Side-chain changes in a minibinder against a bacterial enzyme

The target is a bacterial aminotransferase class I/II-fold pyridoxal phosphate-dependent enzyme.

Target sequence: LIGAISTLQSQTSSCPSSISQAAAAAALDGPQDFVRDSVAVYRERRDAALAGLGAVDGLEPIAPDGAFYLYVDCSGLIGLVRPDGRALEDDRDVTMFLLEEAGVAVIQGSAYGRSPFFRISFATDLDTIEQATAAVADAVARLERPAA

Starting sequence of the 70-residue minibinder: QSKSRRELEAFAKRLEKREGKLSKEDRETARKFAKLMEKKDKTYHLHFADPDDAPEIIKLFREVIKRKEQ

No binder described here has been made or assayed; all structures and binding effects are computed.

The first trial applies D52N+E63Y to the starting design, the initial baseline. Binder loop residue D52 has no stable target contact, while E63, in helix 3, forms a salt bridge with target R92 and rests against M96. For this variant, predicted affinity holds roughly steady. N52 remains free, and Y63 lies against both target residues, so packing may compensate for the lost charge pair.

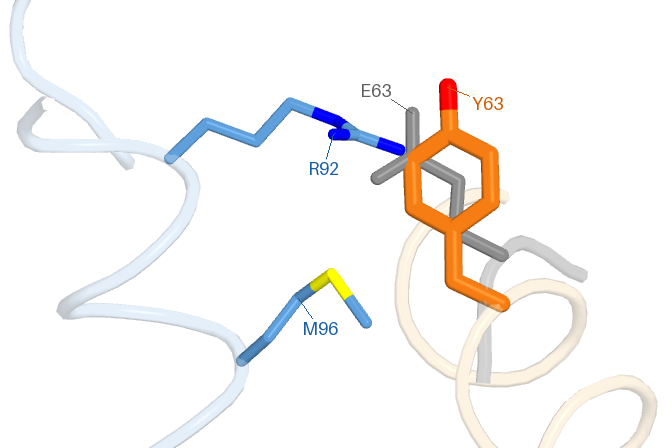
E63Y beside target R92 and M96, with the old side chain in gray, the new one in orange and target residues in blue. The close-ups each come from a single predicted structure, whose polar contacts are dashed; a bond that most other predictions lack is treated as absent in the text.

L46V shortens a binder loop residue that only grazes target L99 and G103. Predicted affinity after the change is essentially unaltered. The binder shifts, and V46 makes a main-chain hydrogen bond with target G103, which apparently brings no net benefit.

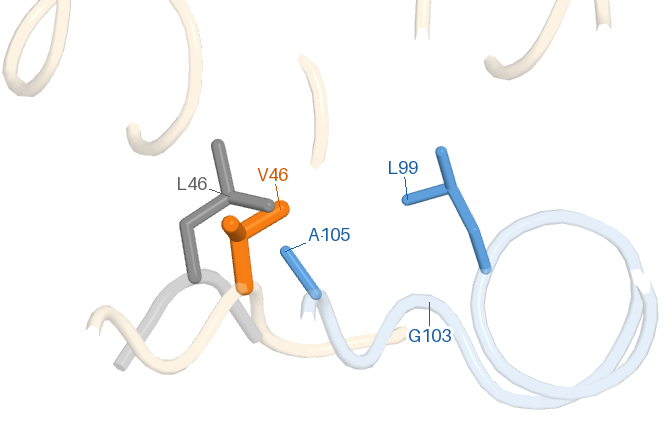
L46V with target L99, G103 and A105.

In K42E+D52W+P55R, only binder loop residue K42 starts with steady contacts, pairing with target E101 close to the like-charged R142. The combination is predicted to be about affinity-neutral. None of the new residues engages the target, but the binder moves and its D53 gains a hydrogen bond to target Y112. That bond and relief of repulsion may offset the lost pairing with E101.

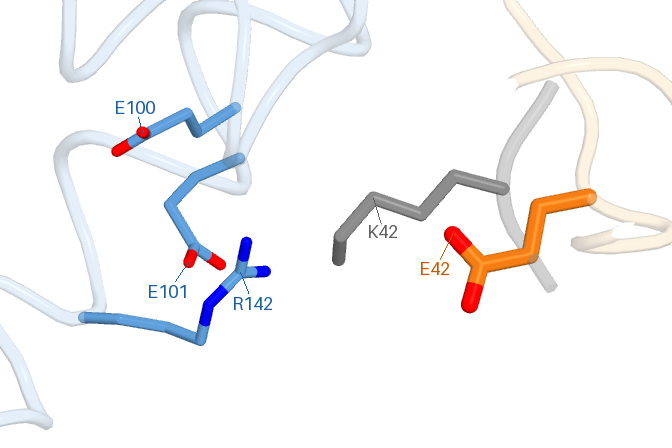
K42E with target E100, E101 and R142.

D52A+L60Q alters the binder's free loop position and a helix 3 leucine that lies against target T95, M96 and L99. For this variant, predicted affinity improves, and it becomes the baseline. Q60 still meets M96 and hydrogen-bonds to the backbone of target V106, while binder F48 gains a main-chain bond with target S121 and contact with I129. An amide can satisfy backbone groups as leucine cannot, a plausible reason for the gain, although the contact-free A52 may also contribute.

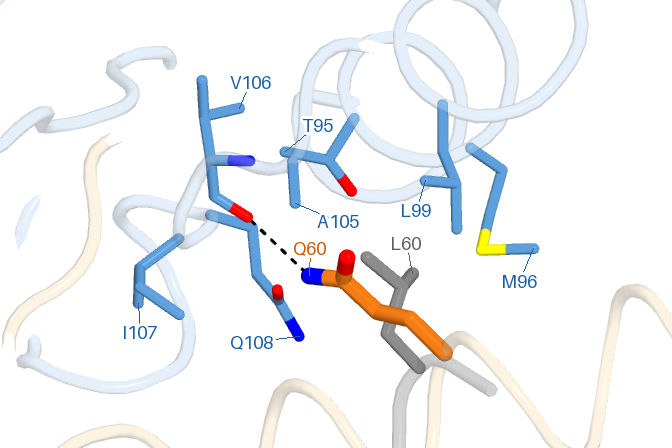
L60Q with target T95, M96, L99 and A105 to Q108.

H45Y replaces a binder loop histidine that bonds through its backbone to target G103 and touches V104, Q131 and A132. Modelled affinity afterwards is about the same. Y45 keeps the backbone bond and trades the V104 contact for a hydrogen bond to Q131, seemingly an even exchange.

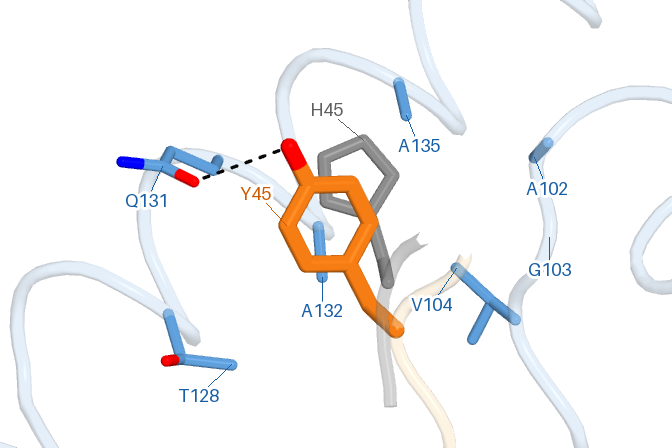
H45Y with target G103, V104, Q131 and A132.

R14W+V64I changes a helix 1 residue without target contacts and a helix 3 valine resting on target L99 and E100. The pair is computed to be roughly affinity-neutral. W14 stays unengaged, and I64 additionally reaches target M96, suggesting that the site accepts a slightly larger branched side chain without rewarding it.

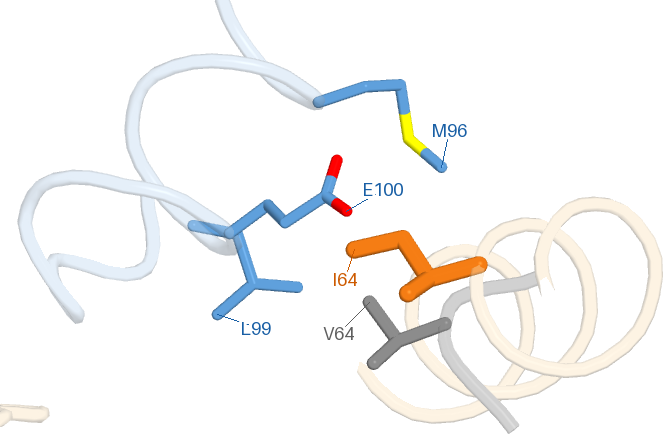
V64I with target M96, L99 and E100.

V64K puts a charge in place of the same valine beside target L99 and E100. For this variant, predicted affinity declines. K64 forms a salt bridge with E100 but leaves L99, and the ion pair probably fails to repay the lost hydrophobic contact.

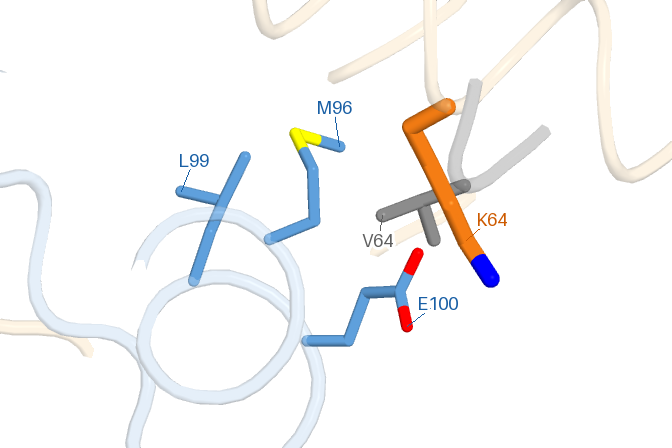
V64K with target M96, L99 and E100.

F61V removes a helix 3 aromatic ring that also sits against target L99. Expected affinity after the change is reduced. V61 scarcely reaches L99, the binder shifts, and its F48 loses contact with target V104 and the bond to S121. Bulk here seems to help seat the loop as well.

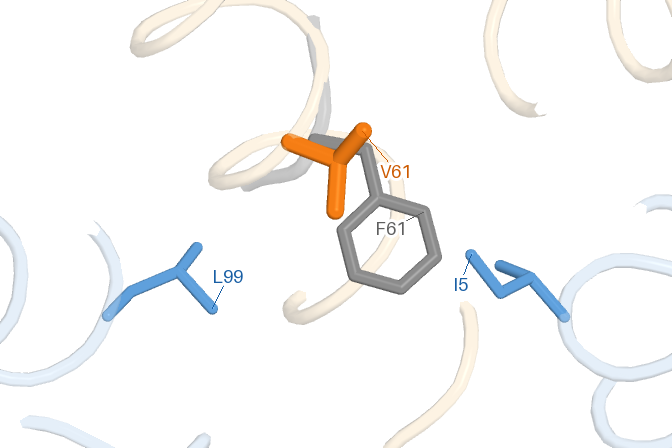
F61V with target I5 and L99, the old binder superimposed on the new pose.

F48Y adds a hydroxyl to the binder loop residue that nestles among target V104, I120, I129 and A132 and bonds to the S121 backbone. The change is predicted to be close to affinity-neutral. In a shifted pose, Y48 merely skims target S121 and A123, and binder D50 loses its hold on target Y69. The contacts do not explain why this costs so little.

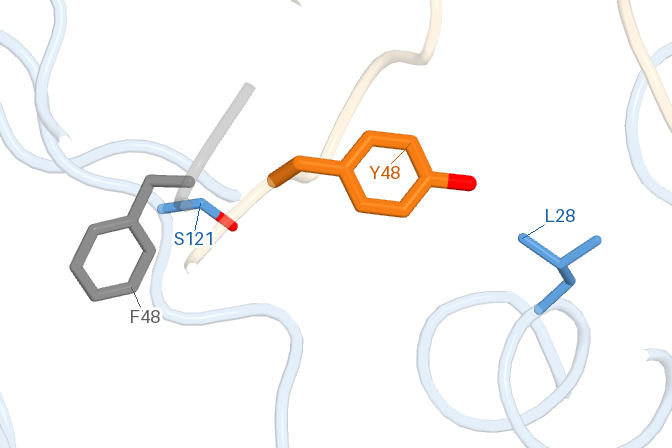
F48Y with target L28 and S121, the old binder superimposed on the new pose.

K40R+K42I+K59E replaces three binder lysines: K40 in helix 2 and K59 in helix 3 lack steady contacts, and K42 only brushes target E100. For this variant, predicted affinity improves, making it the baseline. R40 pairs with target E101 and hydrogen-bonds to the E100 backbone, I42 leans on E101, and E59 lies at the edge of target R92, which now pairs with binder E56 and E63. Better charge complementarity is a likely cause, though no single change can be credited.

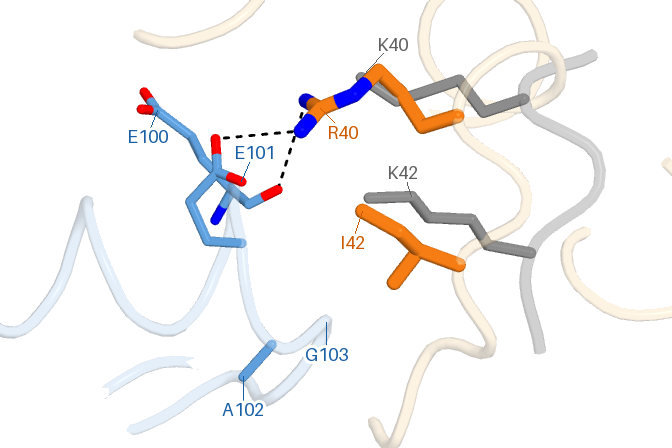
K40R+K42I with target E100, E101, A102 and G103.

The next trial is F33L+E63D+R67Y. Binder F33, in helix 2, touches target L99; binder E63 meets target R92 and M96; and binder R67, in helix 3, pairs with target E100 near R82 and R86. Predicted affinity after these changes is sharply reduced. The binder cannot be placed reliably, so its new contacts are unknown. Hydrophobic packing and charge pairing may both suffer.

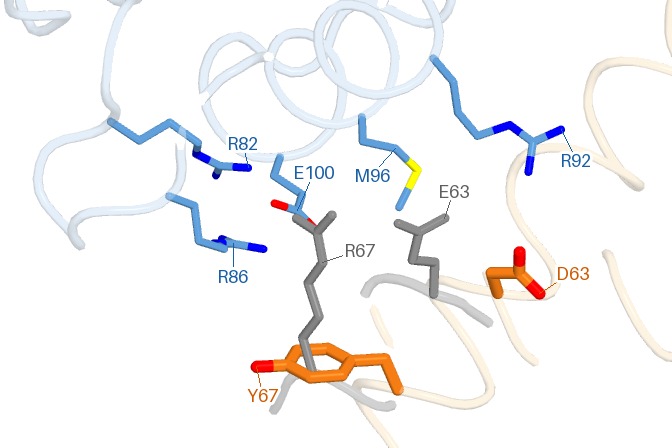
E63D+R67Y with target R82, R86, R92, M96 and E100.

Y44I replaces a binder loop tyrosine lying against target G103. It is predicted to be an affinity-enhancing change and joins the baseline. I44 itself hardly meets G103, but its neighbor H45 gains a main-chain hydrogen bond with target A105. Because β-branched residues favor extended backbones, isoleucine may help align the loop with the target chain.

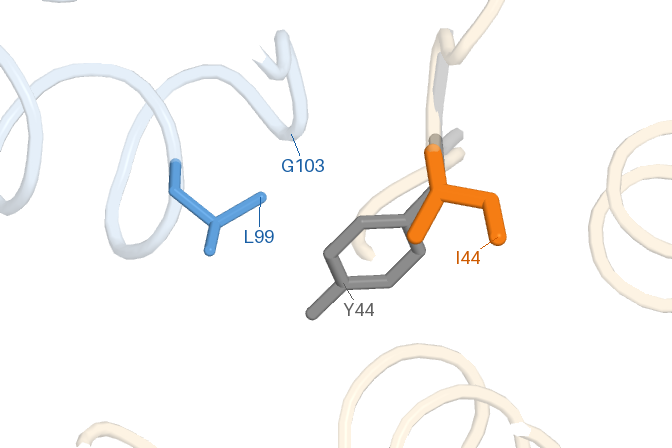
Y44I with target L99 and G103.

In I42E+F48M+V64L, binder I42 starts in glancing contact with target E100 to G103, F48 among target V104, I120, I129, A132 and T133, and V64 against target L99 and E100. For this variant, predicted affinity declines steeply. M48 and L64 preserve most of the packing, but binder H45 loses its bond to target A105, and binder M37 and R67 disengage from target E100. E42 may be repelled by this acidic patch, yet glutamate was tolerated there in an earlier combination, so the cause is uncertain.

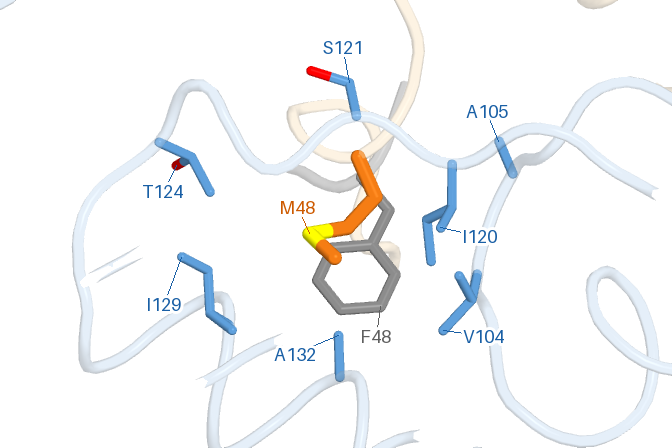
F48M with target V104, I120, S121, I129 and A132.

F48K substitutes lysine for the ring in that same largely nonpolar target pocket. Computed affinity after the change is reduced. The binder moves, K48 only grazes target S121 and A123, and the bond from binder H45 to target A105 disappears. Tyrosine also left the pocket, at no clear cost on an earlier baseline, so the charge or the lost loop bond may be what matters.

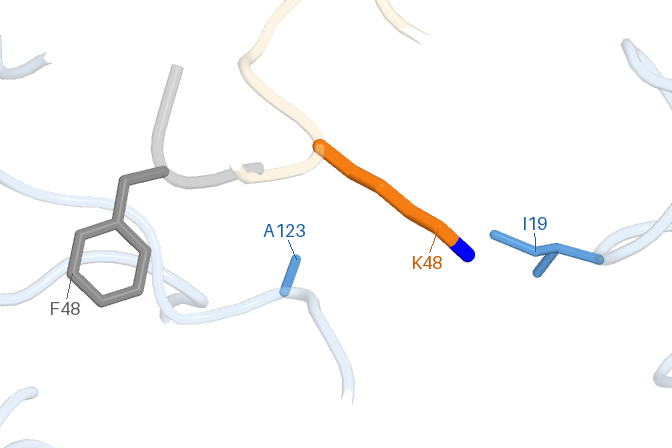
F48K with target I19 and A123, the old binder superimposed on the new pose.

A49S adds a hydroxyl to a binder loop residue in marginal contact with target A105 and S121. The change is modelled as about affinity-neutral. S49 still just brushes A105, and is probably too peripheral for so small a difference to count.

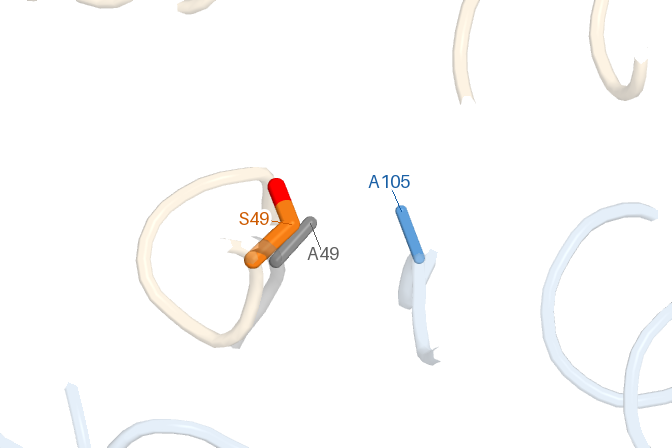
A49S with target A105.

F33M exchanges the helix 2 ring on target L99 for a flexible chain. For this variant, predicted affinity declines. M33 still touches L99, so the contacts offer no explanation; a rigid ring may fit more closely or better support the binder's fold.

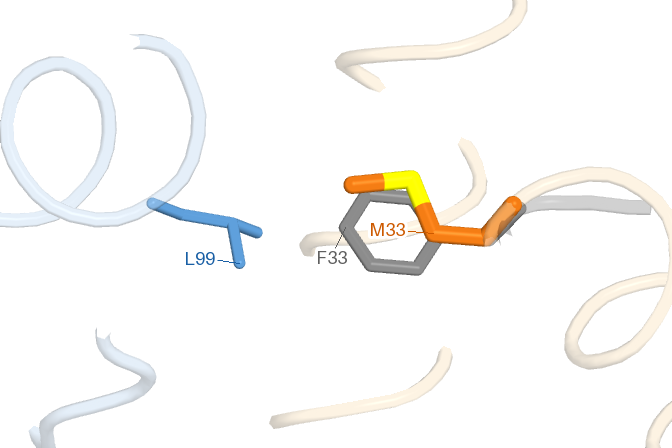
F33M with target L99.

M37E changes a helix 2 methionine that lies along target E100. Predicted affinity afterwards is greatly reduced. E37 retains only slight contact with E100, most likely because the carboxylates repel and the methionine's packing is lost.

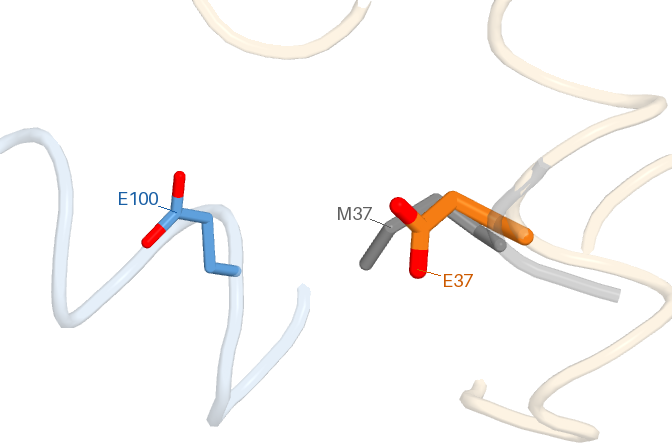
M37E with target E100, the old binder superimposed on the new pose.

The best design overall carries K40R+K42I+Y44I+D52A+K59E+L60Q. It is predicted to bind far better than the starting design, and its interface is modelled with confidence.

Final sequence: QSKSRRELEAFAKRLEKREGKLSKEDRETARKFAKLMEKRDITIHLHFADPADAPEIIEQFREVIKRKEQ

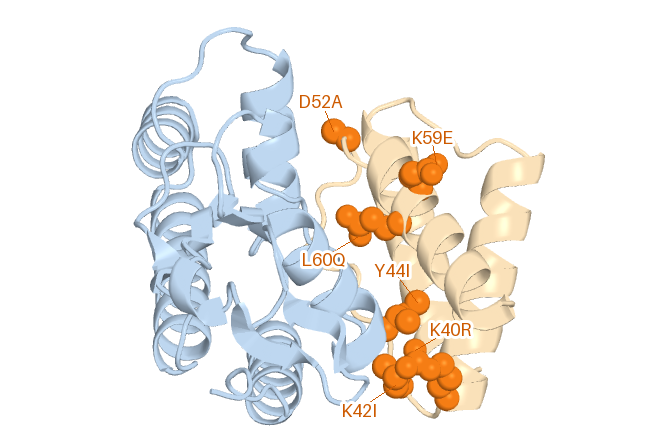
The final complex, with the target pale blue, the binder pale orange and side chains that differ from the start as orange spheres.

The predictions favor a binder that surrounds target L99 with hydrophobic side chains: phenylalanine at binder positions 33 and 61, and valine or isoleucine at 64. Nearby, they favor designs with glutamine at 60, which reaches the backbone of target V106. They also favor a loop that bonds to the main chain of target G103, A105 and S121, with isoleucine at binder position 44 and an aromatic residue at 48, where phenylalanine fills the pocket.

Around this core, the preferred designs match the target's charges, setting binder R40 and R67 against target E101 and E100, and binder D53, E56 and E63 against target R119 and R92, while uncharged binder M37 lies along E100. Binder positions 45, 46 and 49 tolerate the modest changes tried. The predictions argue against an acid at 37, lysine at 48 or 64, and loss of the ring at 33 or 61.